# An antibody Fv against a putative Nonomuraea transcriptional regulator

Target, a putative transcriptional regulator from Nonomuraea: MSSDQPEPVVPRWTFLTHHARVLLEIARDPEARVRDVAAGIGITERTVQTIVKDLHEAGYLTRERIGRRNHYKLNPDQHFRYPTEADMPVRRLIDMFAERDLHNSP

Starting Fv: VH: EVQLVESGGDLVKPGGSLKLSCAASGFTFSSYIMSWVRQTPDKRLEWVATITSRRGNTYYPDTVKGRFTISRDNAKNTLYLQMSSLKSEDTAMYYCTRNLGFSPYWGIYFDYWGQGTSVTVSS VL: NIMMTQSPSSLAVSAGEKVTMNCKSSQSLQSKLISKNYLAWYQQKPGQSPKLLIYWASTRASGVPDRFTGSGSGTDFTLTISSVQTEDLAVYYCHQSVSPRSLTFGGGTKLEIK

Predicted complex (target, then binder):
Amino acid sequence: MSSDQPEPVVPRWTFLTHHARVLLEIARDPEARVRDVAAGIGITERTVQTIVKDLHEAGYLTRERIGRRNHYKLNPDQHFRYPTEADMPVRRLIDMFAERDLHNSP
Amino acid sequence: EVQLVESGGDLVKPGGSLKLSCAASGFTFSSYIMSWVRQTPDKRLEWVATITSRRGNTYYPDTVKGRFTISRDNAKNTLYLQMSSLKSEDTAMYYCTRNLGFSPYWGIYFDYWGQGTSVTVSS
Amino acid sequence: NIMMTQSPSSLAVSAGEKVTMNCKSSQSLQSKLISKNYLAWYQQKPGQSPKLLIYWASTRASGVPDRFTGSGSGTDFTLTISSVQTEDLAVYYCHQSVSPRSLTFGGGTKLEIK
């Protein structure tokens, strides 16, 4: 097997999009900086900013400035977008990861 | 084994200052949200301060805001509480606590507590 | 600030009996973000530090015996000990953490064993 420049192994596909990952990072910390979200997911700050804009335009979050920091307010009752799950609120996604985070504490 | 060991409690006069320390071991200190909780002589529990892990965001009740400062030194696995302008109502046993989970927005639950250090503020 | 009121302030029971104690909050503890109530129960035995029993109103912390059950939602919560043991002599505190900016404990319920 020929190997050119090794890159980090990233699966060709994953069940979650980066939109879901950004939403979850903001749910963990509504005052997160773009840099922190980007580092936590392993994507660029520009990509995070694009995703935040998408989430805002779709009604999943709003952003306000309090002092020198952004503060996000999530709308977890907003539903998933694709027809097969559009009857479910994104709160269900947030619930799943909140439960994992507390159950996986040492 | 998770261990939290507080120190620095003392008898001080009103208006005085005191710095508490908490030595942590048995877990990855830098990854955890940490808090101080105090127990007054009448056995009531009162939350005093919280500091998040990597970003170091801090939270205080109004009763101590502006007088107390929580801080952490992740290289030394140590949590601190700097207290100033002390009042008689600050008399309490001060506990170092660790939060269950990694986000304060999913609730704060103190899963480990130290044995406490006693602070008395008296003329 | 959310006020937390516990009742009764104290009670005494015989070993083996069922015990119920209550915690009421002045505002709903239902999360606006996840499907949980941000209510915890702590046990403090004489001369010891508090110990987490229950989080998210009804989830037992690691190592907590099955006889301890948390229930309730919104503003009304209950801790039940199905068959009290002598080592359960303690003060029990409820605690809310709906916002990281305001954390409130109840005044405690003292459980004594006859």

The site included target residues A27 to D36, the stretch around L74 and P76, and a helix running through R91 to H103, followed by a tail ending at P106. In the starting model, CDR-L1 and CDR-L2 lay along that helix, CDR-H3 reached between R28 and L102, and CDR-H2 faced D29 and E31.

All structures and binding outcomes here were computed, and none was measured. Numbering is sequential along each chain; binder residues carry VH or VL, and unprefixed residues belong to the target. Each design was built on the best one so far, called the parent, and compared with it.

## CDR-H2, the base of CDR-H3 and CDR-L1

VH N57H, in CDR-H2, was predicted to be neutral. The asparagine had only grazed D29 and R69. The modelled pose shifted, placing the histidine against E99 with a hydrogen bond to N104. These contacts belonged to a different arrangement that brought no net advantage, and the starting design remained the parent.

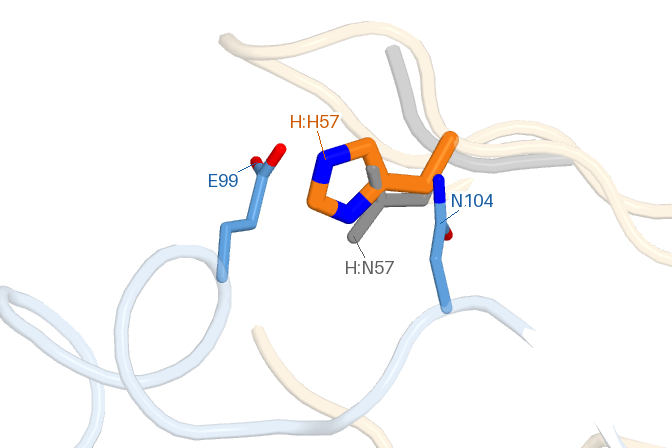
VH N57H near target E99 and N104, with the old binder laid onto the new pose; in close-ups the old side chain is gray, the new one orange and the target's residues blue. Only one of the repeated predictions is pictured each time, with dashes for its possible hydrogen bonds; some don't hold up in repeat predictions, and the text doesn't count them.

The prediction for VH D111E, at the base of CDR-H3, was also neutral. Neither acid made steady contact with the target, so lengthening the side chain while keeping its charge probably had little to act on. VH W106 gained packing on A27, but the mutation was not kept.

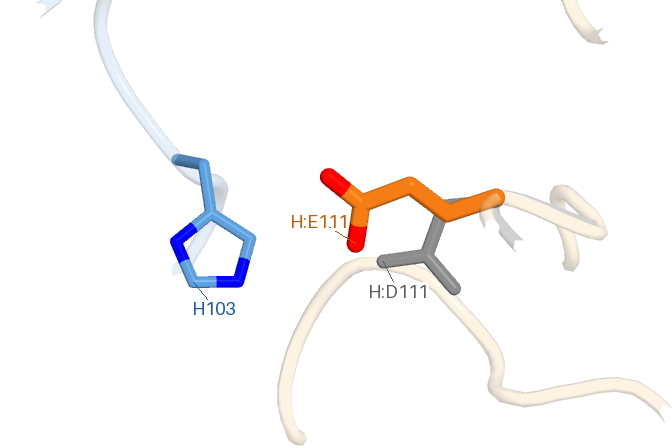
VH D111E with target H103.

VL L33F, in CDR-L1, was predicted to be strongly deleterious. The leucine had sat among A27, L74, P76 and I94, with its backbone hydrogen-bonded to R91. With phenylalanine, the complex could not be modelled with confidence. A larger, rigid ring may not have fitted this hydrophobic pocket, and the leucine stayed.

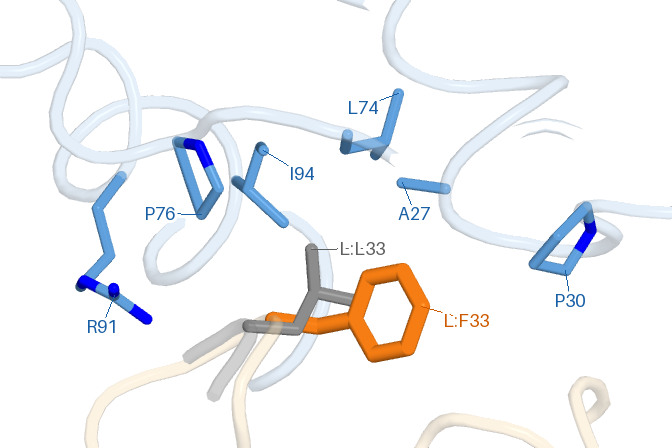
VL L33F with target A27, P30, L74, P76, R91 and I94.

Back in CDR-H2, VH R55G came out neutral in the prediction. The arginine had formed a salt bridge with D29, hydrogen-bonded to the E31 backbone and packed on D36, though it also lay near the like charge of R69. Glycine made no steady contact, the pose shifted, and VH W106 gained packing and a hydrogen bond at A27. Those gains and relief from repulsion may have offset the losses. The parent kept its arginine.

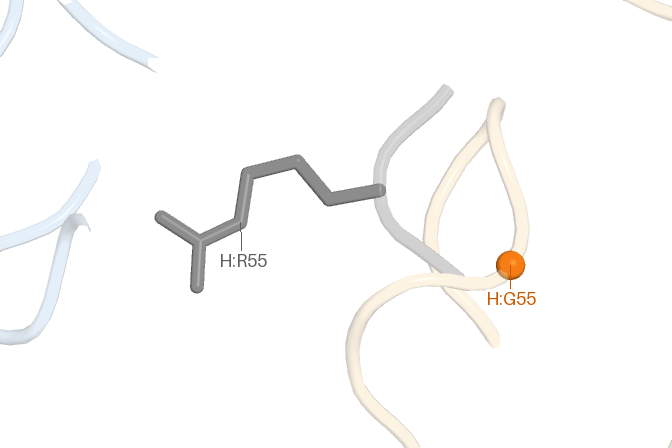
VH R55G, with the old binder laid onto the new pose and no target residue close enough to be drawn.

## CDR-H3 and CDR-H2 beside target A27 to E31

VH Y105L, in CDR-H3, was predicted to be deleterious and was set aside. The tyrosine had packed on P30, whereas the leucine variant gave no reliable pose. A flat ring can lie well against proline, and a branched aliphatic side chain may have lost that fit while offering no polar group in return.

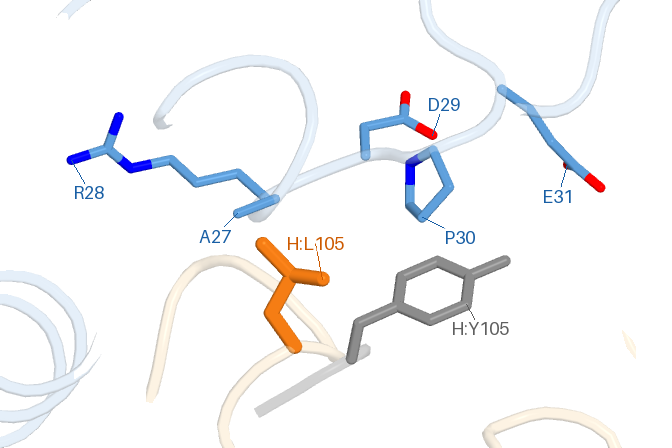
VH Y105L with target A27, R28, D29, P30 and E31, the variant laid onto the earlier design's pose.

At the same position, VH Y105S was predicted to be beneficial. Serine gave up the P30 contact, but hydrogen-bonded to the backbone of A27 and R28 and packed on R28. Its neighbour VH W106 gained packing on A27 and a hydrogen bond to D101. A short side chain with a hydroxyl close to the main chain probably let the loop settle against the target backbone in a way that neither tyrosine nor leucine could. This design became the parent.

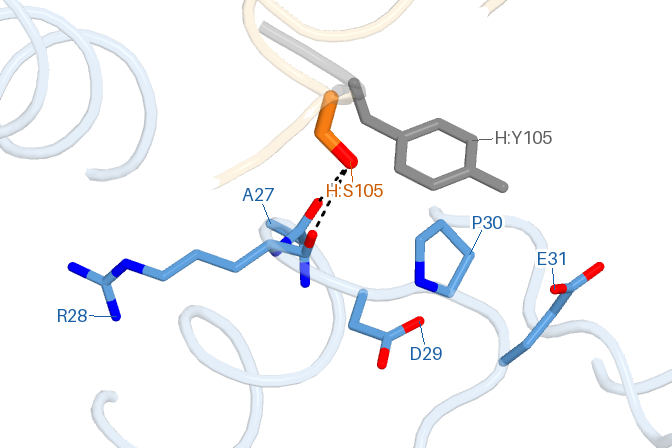
VH Y105S with target A27, R28, D29, P30 and E31.

On the new parent, VH N57H was again predicted to be neutral. Here the asparagine had no steady contact and the histidine merely brushed D29 and R69, while the VH L100 backbone gained a hydrogen bond to target S105. The position appeared too peripheral for this exchange to matter, and the parent was unchanged.

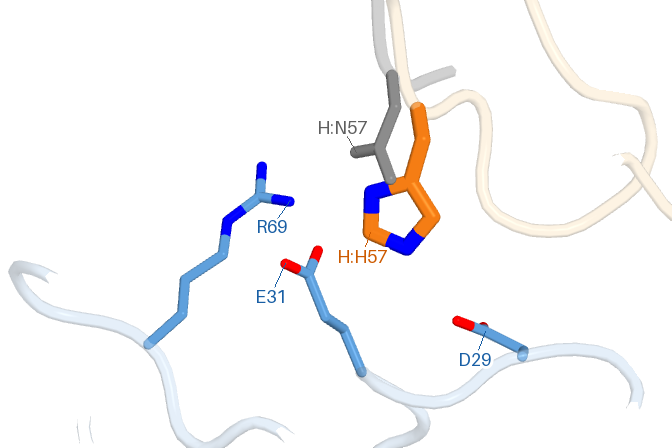
VH N57H with target D29, E31 and R69.

## CDR-L1 and CDR-L2 along the target helix

For VL I34D, in CDR-L1, the prediction was strongly deleterious. The isoleucine had covered I94, D95 and A98 on the helix face, and no dependable pose was found with aspartate. The mutation removed a nonpolar side chain and would have put a negative charge beside D95, so lost packing and repulsion were both plausible causes. Isoleucine was retained.

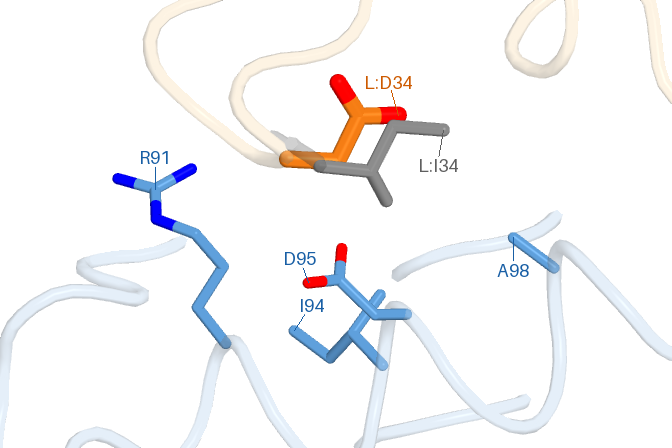
VL I34D with target R91, I94, D95 and A98, the variant laid onto the earlier design's pose.

VL W56Y, in CDR-L2, was predicted to be deleterious and was not carried forward. Tryptophan had spanned A98, E99 and L102, while tyrosine reached only L102. Across the interface, VH W106 and VH Y109 lost their packing on L102, and VH Y32 came away from P106. The broad indole ring therefore seemed both to cover the helix and to help hold it against the heavy chain.

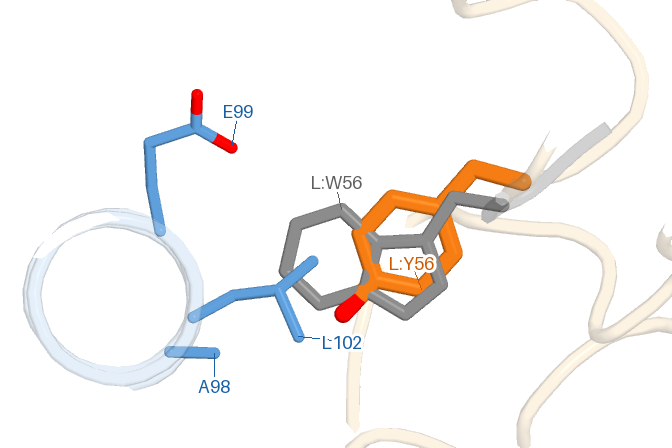
VL W56Y with target A98, E99 and L102.

## The tip of CDR-H3

A neutral effect was predicted for VH F102Y. Phenylalanine had made no steady contact, whereas tyrosine hydrogen-bonded to R28 and D101 and packed on both, as well as on P106. Exposed polar groups must give up water to bond with each other, which may be why the richer contacts brought no net gain. The parent stayed as it was.

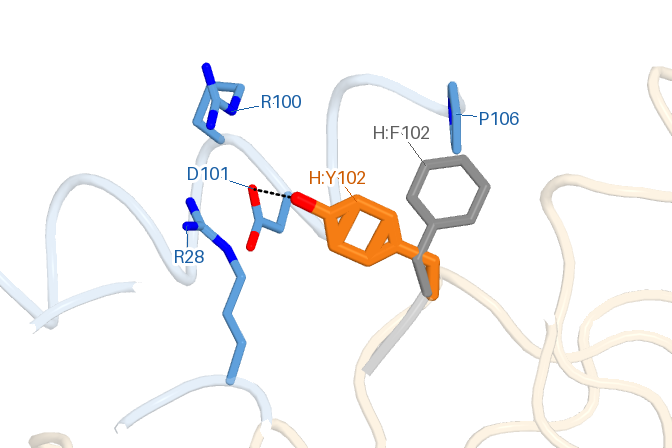
VH F102Y with target R28, R100, D101 and P106.

VH P104L was predicted to be beneficial and entered the parent. Proline had only skimmed R28, and leucine had no steady contact, so the contacts did not explain the gain. One possibility was that releasing the proline's backbone constraint helped the loop position VH S103 and VH S105 on either side.

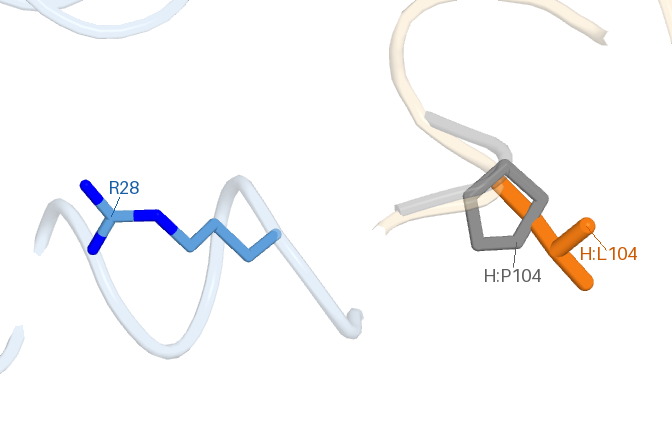
VH P104L with target R28.

The double mutation VH L104N/S105Y was predicted to be strongly deleterious and was dropped. Neither leucine nor asparagine at VH 104 engaged the target steadily. The restored tyrosine packed on R28, D29 and P30 but lacked the serine's hydrogen bonds to the A27 and R28 backbone, and VH R55 gained packing and a salt bridge with D36. The result agreed with the earlier preference for serine, although the share due to each mutation could not be separated.

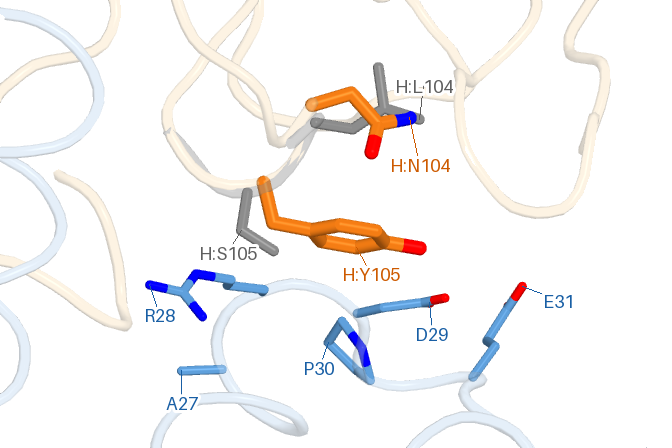
VH L104N/S105Y with target A27, R28, D29, P30 and E31.

## The light-chain loops and CDR-H3

VL L33I, in CDR-L1, was predicted to be deleterious. Isoleucine kept the backbone hydrogen bond to R91 and the packing on I94, but lost the leucine's contacts with A27 and L74. VL K36 also stopped packing on E99. Isoleucine matches leucine in size but branches nearer the backbone, so together with the phenylalanine result this suggested a pocket selective for shape. Leucine stayed in the parent.

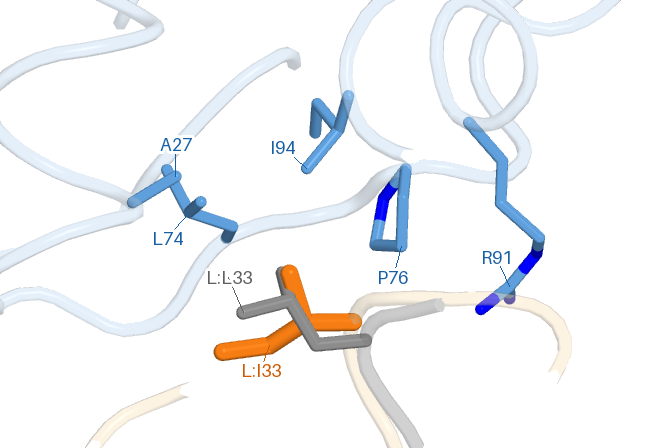
VL L33I with target A27, L74, P76, R91 and I94.

Together, VH F102R/VL K32Y were predicted to be beneficial, and both were carried forward. Neither phenylalanine nor arginine at VH 102 had a steady contact. In CDR-L1, tyrosine kept the backbone hydrogen bond that lysine had made to R91 and added packing on P76, while the VH L100 backbone gained a hydrogen bond to target S105. An aromatic ring against proline was a plausible source of the gain, but neither mutation was tested alone.

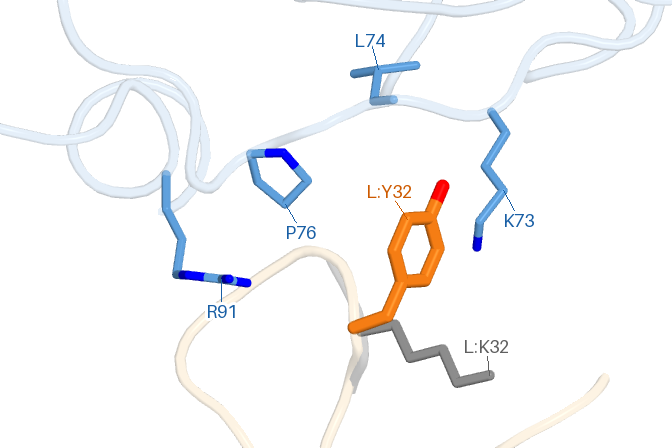
VL K32Y with target K73, L74, P76 and R91.

The paired reversion VH L104P/VL Y32K was predicted to be deleterious, and the parent was retained. Leucine had lightly touched R28 in this parent, whereas proline made no steady contact. Lysine preserved the backbone hydrogen bond to R91 but lost the packing on P76. This was consistent with the earlier gains, without showing which reversion mattered more.

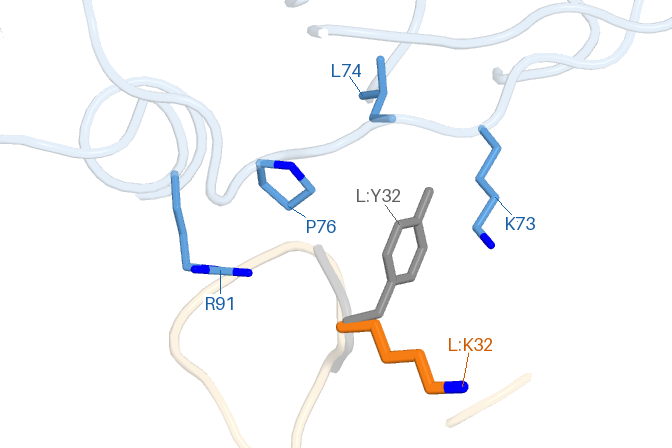
VL Y32K with target K73, L74, P76 and R91.

VL R101P, in CDR-L3, was predicted to be neutral and was not adopted. The arginine had formed a salt bridge with E31 in the starting design, but had no steady contact in this parent, and neither did proline. The VH L100 backbone lost its hydrogen bond to target S105 with little apparent cost.

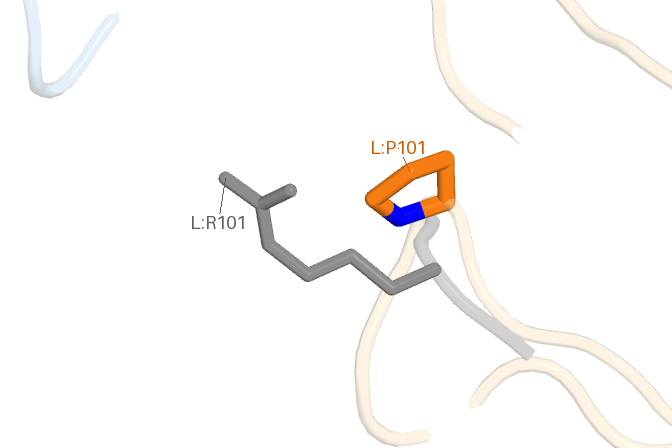
VL R101P, with no target residue close enough to be drawn.

## The resulting complex

The best design carried VH F102R/P104L/Y105S and VL K32Y. It was predicted to bind far better than the starting Fv, and its interface was modelled with confidence.

Its sequence: VH: EVQLVESGGDLVKPGGSLKLSCAASGFTFSSYIMSWVRQTPDKRLEWVATITSRRGNTYYPDTVKGRFTISRDNAKNTLYLQMSSLKSEDTAMYYCTRNLGRSLSWGIYFDYWGQGTSVTVSS VL: NIMMTQSPSSLAVSAGEKVTMNCKSSQSLQSYLISKNYLAWYQQKPGQSPKLLIYWASTRASGVPDRFTGSGSGTDFTLTISSVQTEDLAVYYCHQSVSPRSLTFGGGTKLEIK

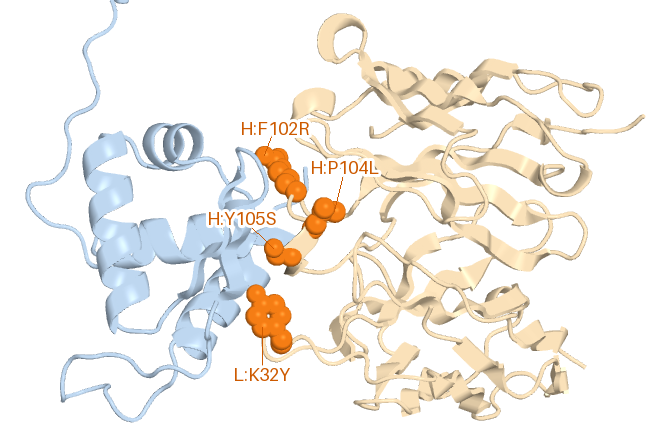
The whole final complex, with the target pale blue, the binder pale orange and the side chains that differ from the start as orange spheres.

## What the target wants from a binder

The predictions favored close nonpolar packing along the target helix: leucine at VL 33 in the pocket of A27, L74 and I94, isoleucine at VL 34 over I94 to A98, and tryptophan at VL 56 across A98, E99 and L102. VL S35 and VL K36 supplied polar partners for D95 and E99, while VH W106 linked A27 and R28 to the helix, though these were never varied.

Against the A27 and R28 backbone, the predictions favored a small hydrogen-bonding side chain, serine at VH 105. Leucine was preferred to proline at VH 104, and tyrosine at VL 32 beside P76 was supported only in combination with other mutations. VH R54 and VH R55 paired with the acidic patch at D29 and E31, although removing the VH R55 side chain had been neutral in the starting design.

The changes predicted to weaken binding, and so best avoided, were an aromatic ring or early branching at VL 33, a negative charge at VL 34, a smaller ring at VL 56 and a bulky side chain at VH 105.